# Interface variants of a minibinder against a tetracycline repressor-like protein

Target sequence: MCGEFDDEDLIDEYLFARLLQLASQHGVKLGEAGTHTPQRLSGRAARNSYMTQLFQAGLTRAINDANSLPEGERMDVIAGQAIVFARLAGFLAGQLPPGADTLRPTIEALMEGYSEPVERANKHDHHHHGDHQH

Starting binder sequence: SREERIELLKELIRKVVDDSRRAAEEDGMDPKDAAYHMSVVVAAQLTIAGGVGVHLTEEQLKELIPDDDNFETFKEVVKKRA

Structure prediction before any mutation:
Amino acid sequence: MCGEFDDEDLIDEYLFARLLQLASQHGVKLGEAGTHTPQRLSGRAARNSYMTQLFQAGLTRAINDANSLPEGERMDVIAGQAIVFARLAGFLAGQLPPGADTLRPTIEALMEGYSEPVERANKHDHHHHGDHQH
Amino acid sequence: SREERIELLKELIRKVVDDSRRAAEEDGMDPKDAAYHMSVVVAAQLTIAGGVGVHLTEEQLKELIPDDDNFETFKEVVKKRA
């Protein structure tokens, strides 16, 4: 344990308390822990599983909401949802300790999500039907 | 630094704009759909960056999205989502 451990913990606790205060101003209230909320995120597997479940939960909500609308409104609401999620990502990233390099990894995660359908389609076309469709 | 973050954001936006152009010109996507998808992604990038204090001017954005029709689509997407 380094000699700065207690100071870093106090700074983290302060920043999280401020985040909770800001979240309360947006109408967020702490609920009870869900069935999929881990007690610890130690180890790569637990962290990956939690992040996958969080992604799936957000996507499920977005698709269910859009599907409940008339077909002519679905793409517009999905575009708005993407911006709202980007706002949430920026809000959370902005509450991290100063000096955290959050801009590049956050935008790279956005780009990863953006690229999935395009890369899958290109890979499929190149793999079996040749280059006549470039 | 803020200047370094601005250049990083520009680089990432250029990548999206280039992808959109290739989708329309090479992969057969409807140009209007490609412009709309590009606009949503760039708006999201700008919104994320704003959360950490990084902003681009309209002049900088026009340099990154030089096609007039695409830039108008982008402005419309940003306005609708603001």

The target is a tetracycline repressor-like C-terminal domain-containing protein from Gammaproteobacteria. The site is mostly helical and nonpolar, combining small residues such as Ala79, Gly80 and Ala86 with the larger Ile83, Leu103, Ile107, Leu110, Met111 and Tyr114. The 82-residue binder meets it with helices 1, 2 and 4. All structures and effects on binding described here are computed, not measured.

## The middle of helix 2

Changing binder isoleucine 48 to histidine is predicted to impair binding severely. Ile48 sits against target Ala86, Thr106, Ile107 and Leu110, and the variant has no reliable bound structure. A polar ring probably suits this largely hydrophobic patch poorly.

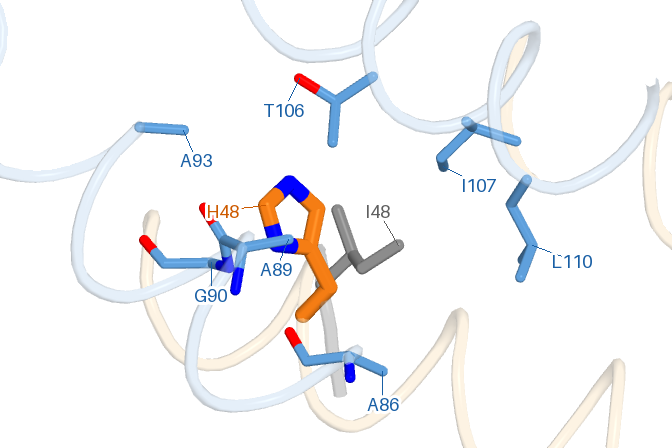
Isoleucine 48 to histidine, overlaid on the earlier pose near target Ala86, Ile107 and Leu110, with the old side chain gray, the new one orange and target residues blue. Only one of the repeated predictions is pictured each time, with dashes for its possible hydrogen bonds; only those that persist from model to model count as bonds in the text.

A design combining alanine 44 to tyrosine, isoleucine 48 to serine and glycine 51 to histidine comes out far behind in the prediction. Binder Ala44 originally contacts target Leu110, while Gly51 grazes target Gly90 and Gly94. The variant cannot be placed with confidence, and either added bulk or the loss of Ile48 could be responsible.

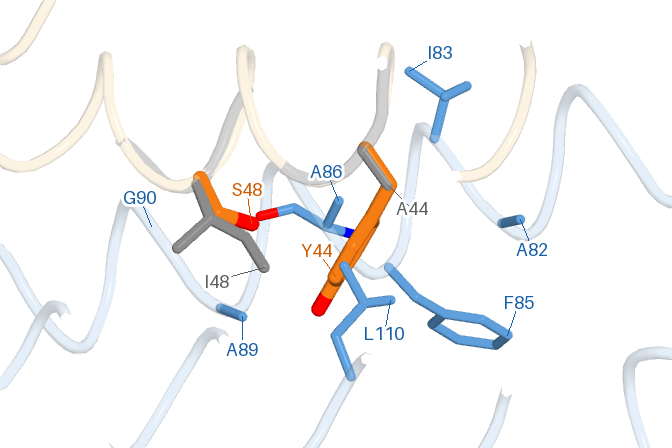
Isoleucine 48 to serine and alanine 44 to tyrosine, overlaid on the earlier pose near target Ile83, Ala86 and Leu110.

Together, tyrosine 36 to glutamate, valine 40 to serine and alanine 44 to lysine are computed to be strongly unfavorable. Binder Tyr36 and Val40 lightly touch target Ala79, with Val40 also brushing target Ala82 and Ile83. The new contacts are uncertain, but burying charged and polar groups on this nonpolar surface is likely costly.

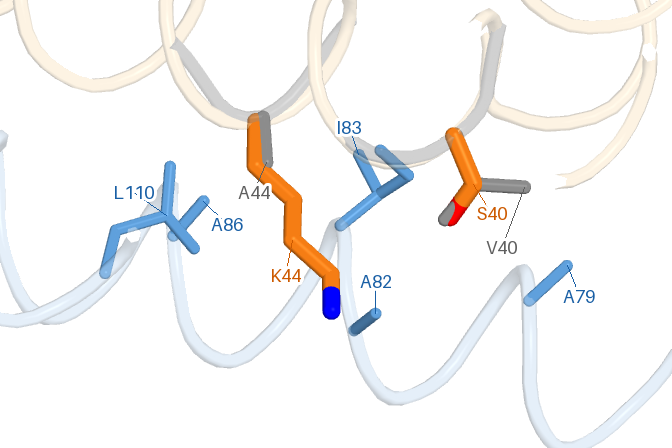
Alanine 44 to lysine and valine 40 to serine, overlaid on the earlier pose near target Ala79, Ile83 and Leu110.

Glycine 51 to histidine alone has a negative predicted effect. No dependable pose results. Glycine may let helix 2 approach target Gly90 and Gly94 more closely than a ring allows.

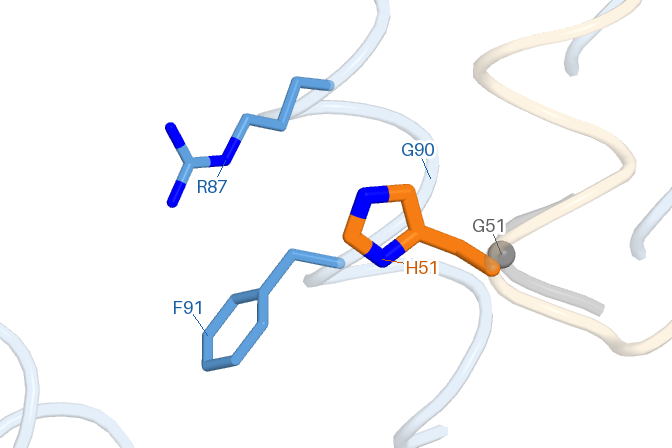
Glycine 51 to histidine beside target Arg87, Gly90 and Phe91.

## Helix 1 and the neighboring face of helix 2

Editing valine 16 to isoleucine in helix 1 is predicted to impair binding greatly. Val16 rests on target Met111, whereas the variant's placement is uncertain. Such a large effect from one extra methylene suggests a tight fit, although the contacts do not establish this.

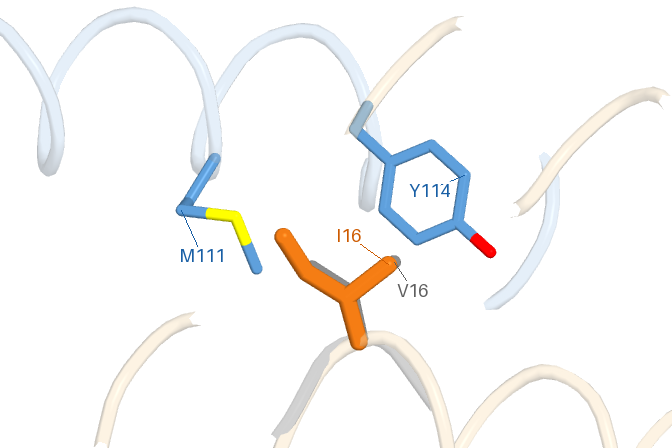
Valine 16 to isoleucine, overlaid on the earlier pose near target Met111 and Tyr114.

With arginine 5 changed to glutamine, the binder is predicted to bind more tightly, and this variant replaces the start as the working design. Both side chains lie against target Leu103, so the contacts do not explain the gain. A shorter, neutral polar group may be easier to accommodate beside leucine.

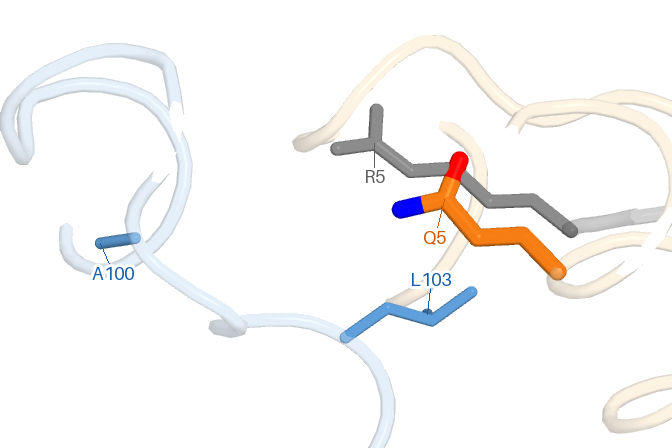
Arginine 5 to glutamine beside target Ala100 and Leu103.

Valine 16 to glutamate comes out far behind the working design in the prediction. The contact with target Met111 gives way to a poorly defined complex, plausibly because a carboxylate must shed water to occupy this nonpolar position.

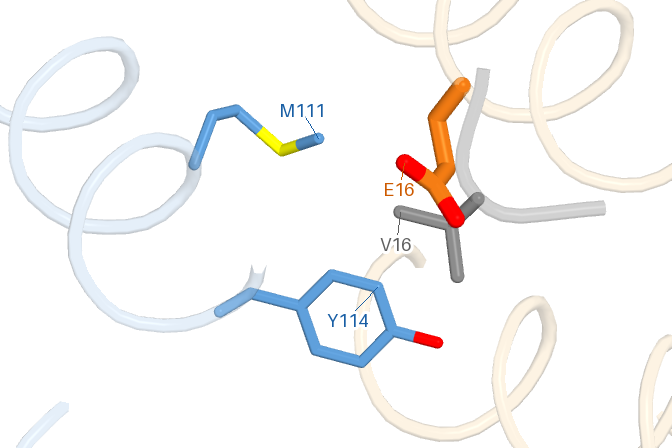
Valine 16 to glutamate beside target Met111 and Tyr114.

The predicted effect of isoleucine 48 to proline is strongly negative, and no reliable binding mode emerges. Proline lacks the backbone amide hydrogen that a helix uses. It may distort helix 2 while also giving up packing against target Ile107 and Leu110.

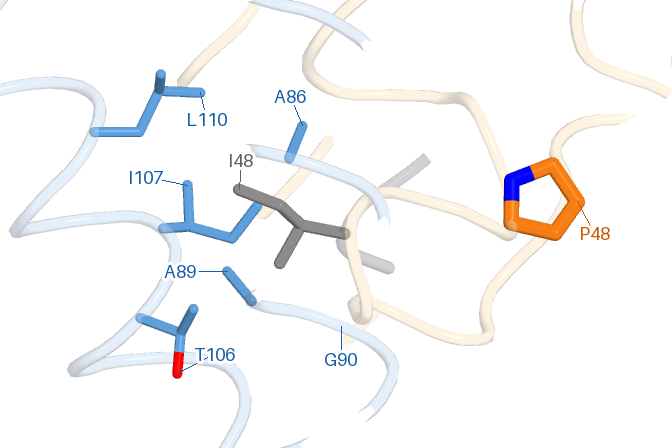
Isoleucine 48 to proline, overlaid on the earlier pose near target Ala86, Ile107 and Leu110.

Combining valine 16 to methionine, threonine 47 to alanine and alanine 49 to leucine is computed to be highly unfavorable. In the working design, Val16 meets target Met111, Thr47 lies against target Ala86 and Arg87, and Ala49 just reaches target Leu103. The variant has no trustworthy pose, so possible crowding at positions 16 and 49 cannot be separated from lost packing at 47.

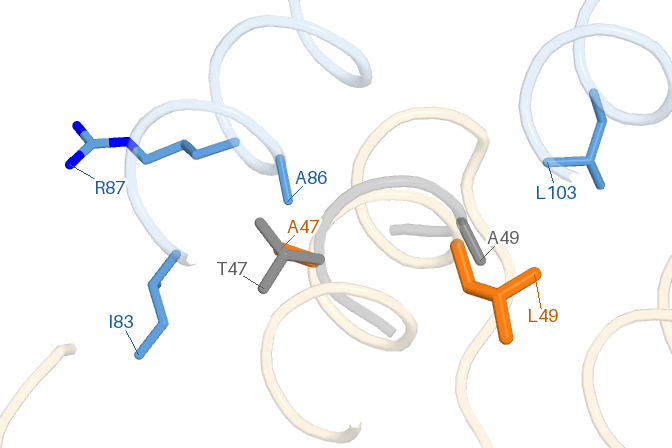
Threonine 47 to alanine and alanine 49 to leucine beside target Ala86, Arg87 and Leu103.

A design changing glutamine 5 to methionine is predicted to bind much more weakly. Gln5 contacts target Leu103, but the methionine variant cannot be positioned reliably. The contacts offer no explanation, since methionine would ordinarily suit a leucine neighbor.

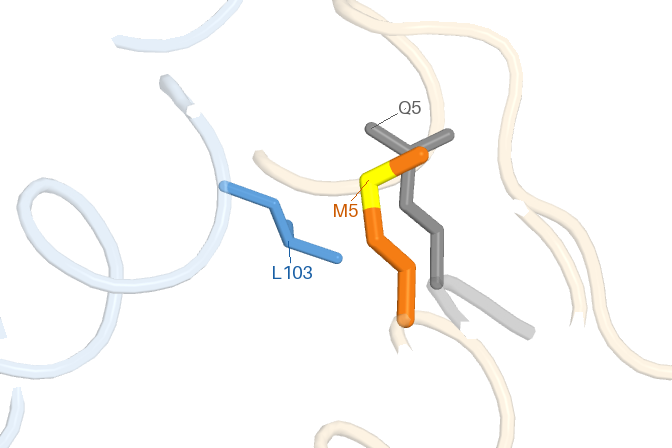
Glutamine 5 to methionine beside target Leu103.

## Helices 2 and 4

The joint edit of histidine 37 to tryptophan, valine 40 to tryptophan and alanine 44 to leucine is predicted to impair binding. Locally, helix 2 gains contacts. Trp37 packs against and hydrogen bonds to target Tyr114, which His37 only grazes. Trp40 covers target Ala79 and Ile83, and Leu44 reaches target Ala82, Ile83 and Ala86 as well as Leu110. In helix 4, however, binder Lys80 loses its salt bridge to target Asp76, and binder Arg81 loses contact with target Gly80. The added bulk may hold that helix away from the target.

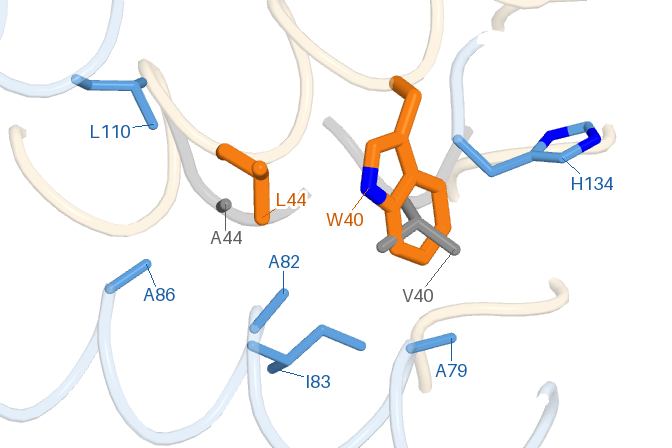
Alanine 44 to leucine and valine 40 to tryptophan beside target Ala79, Ile83, Ala86 and Leu110.

Binder lysine 80 to histidine is computed to be unfavorable. The salt bridge to target Asp76 disappears, and His80 finds no lasting partner. Histidine is shorter and mostly neutral, which probably makes it a poor substitute.

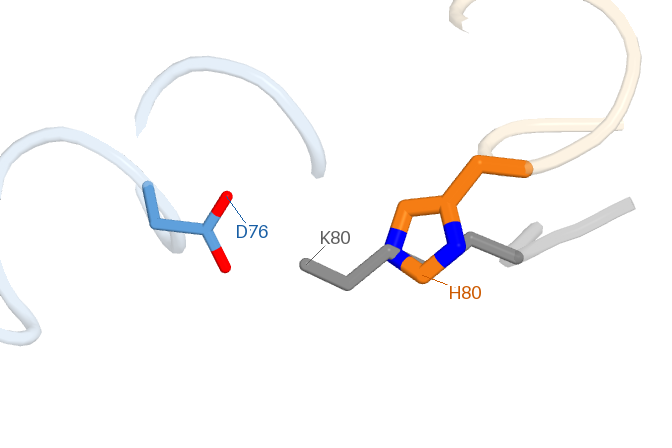
Lysine 80 to histidine beside target Asp76.

A design with histidine 37 to leucine, valine 52 to asparagine and arginine 81 to phenylalanine comes out ahead in the prediction, and all three edits enter the working design. Binder Phe81 covers target Ala79 in addition to Gly80 and Ile83, where a flat ring plausibly suits the shallow nonpolar surface. Asn52 gives up valine's contact with target Ala93, stays against target Leu103, and hydrogen bonds to that residue's backbone and to target Thr102. Leu37 makes no persistent target contact. Elsewhere, binder Lys15 now meets target Met111, and binder Tyr36 hydrogen bonds to target Asp76. No single edit can be credited.

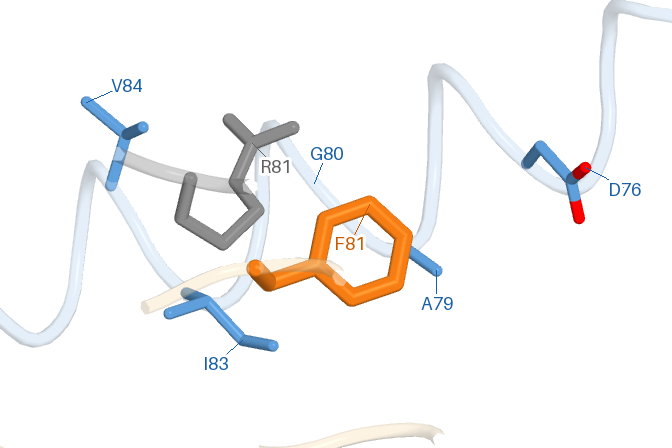
Arginine 81 to phenylalanine beside target Asp76, Ala79, Gly80 and Ile83.

Glutamine 45 to tyrosine has a large negative predicted effect. Gln45, in helix 2, lies against target Ile107 and Leu110, and the variant lacks a well-defined pose. A rigid ring may not fit where the slimmer, flexible glutamine does.

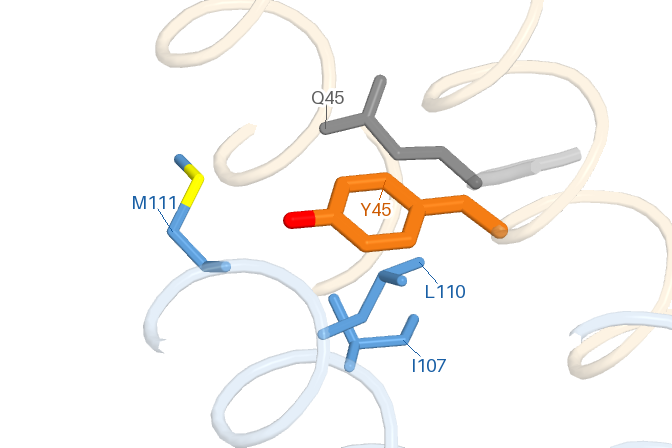
Glutamine 45 to tyrosine beside target Ile107, Leu110 and Met111.

## Around target Leu103 and Tyr114

Glutamine 5 to tyrosine comes out behind in the prediction. Both residues contact target Leu103, leaving the cause unclear. As with methionine, a more hydrophobic side chain brings no predicted benefit here.

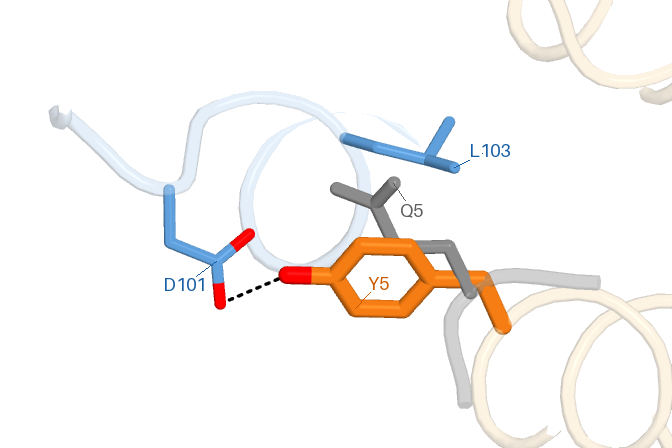
Glutamine 5 to tyrosine beside target Asp101 and Leu103.

Returning asparagine 52 to valine is predicted to improve binding, and the working design keeps this edit. The hydrogen bonds to target Thr102 and Leu103 are lost, while Val52 again rests against both target Ala93 and Leu103. Nonpolar packing appears to be worth more here than those bonds. The earlier gain therefore probably comes from binder Leu37, Phe81 or both.

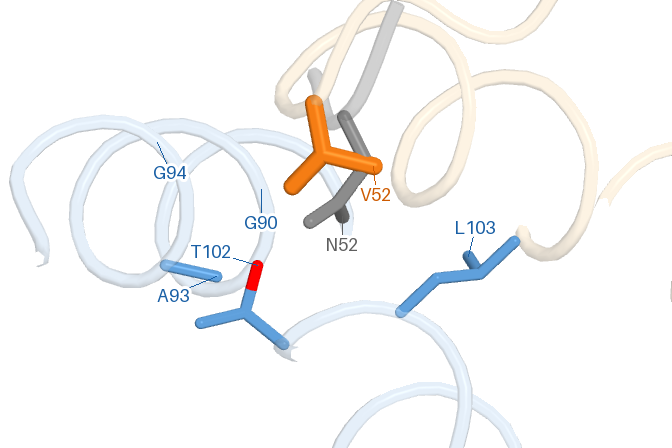
Asparagine 52 to valine beside target Ala93, Thr102 and Leu103.

A design with leucine 8 to aspartate, valine 16 to tyrosine and aspartate 19 to phenylalanine is predicted to bind far more weakly. In the working design, Leu8 lies against target Arg104, Val16 contacts target Met111 and Tyr114, and Asp19 touches and hydrogen bonds to that tyrosine. The variant yields no dependable complex. Lost leucine packing, the missing hydrogen bond and crowding by two rings could each contribute.

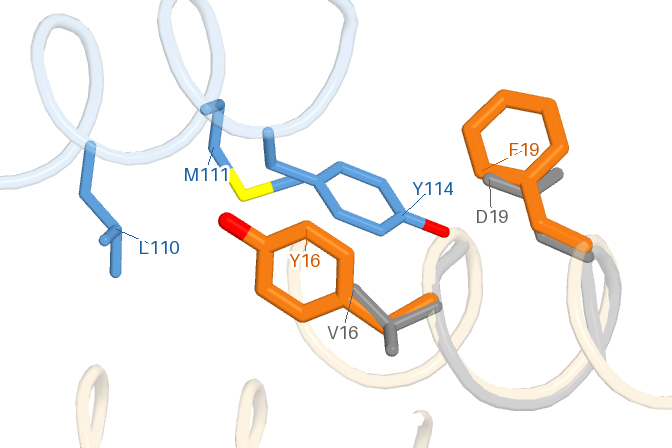
Valine 16 to tyrosine and aspartate 19 to phenylalanine, overlaid on the earlier pose near target Leu110, Met111 and Tyr114.

## The whole interface

The best design carries arginine 5 to glutamine, histidine 37 to leucine and arginine 81 to phenylalanine. It is predicted to bind much more tightly than the start, with a confidently modelled interface.

Final binder sequence: SREEQIELLKELIRKVVDDSRRAAEEDGMDPKDAAYLMSVVVAAQLTIAGGVGVHLTEEQLKELIPDDDNFETFKEVVKKFA

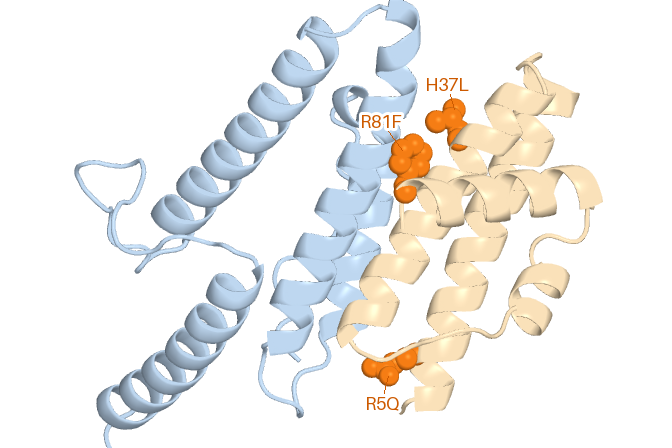
The final complex, with the target pale blue, the binder pale orange and side chains that differ from the start as orange spheres.

The predictions favor a closely fitting, mostly nonpolar helix 2. Binder Ile48 supplies aliphatic packing against target Ala86, Thr106 and Leu110, supported by binder Val40, Val41, Gln45 and Thr47. Valine is preferred to asparagine at 52, and the leading designs keep Ala44 and Gly51 small.

On helix 1, they favor neutral, polar Gln5 beside target Leu103, and valine specifically at 16, against target Met111 and Tyr114. Binder Leu8, Leu12 and Lys15 extend the packing, and Asp19 adds a hydrogen bond. Target Asp76 is met by binder Tyr36 and a positive Lys80. Binder Phe81 covers the adjoining nonpolar patch, although its contribution is not separated from that of Leu37.

The predictions disfavor histidine or proline at binder position 48, extra size or charge at 16, and the rings tried at 45 and 51. They also caution against adding bulk to helix 2 at the expense of the helix 4 contacts.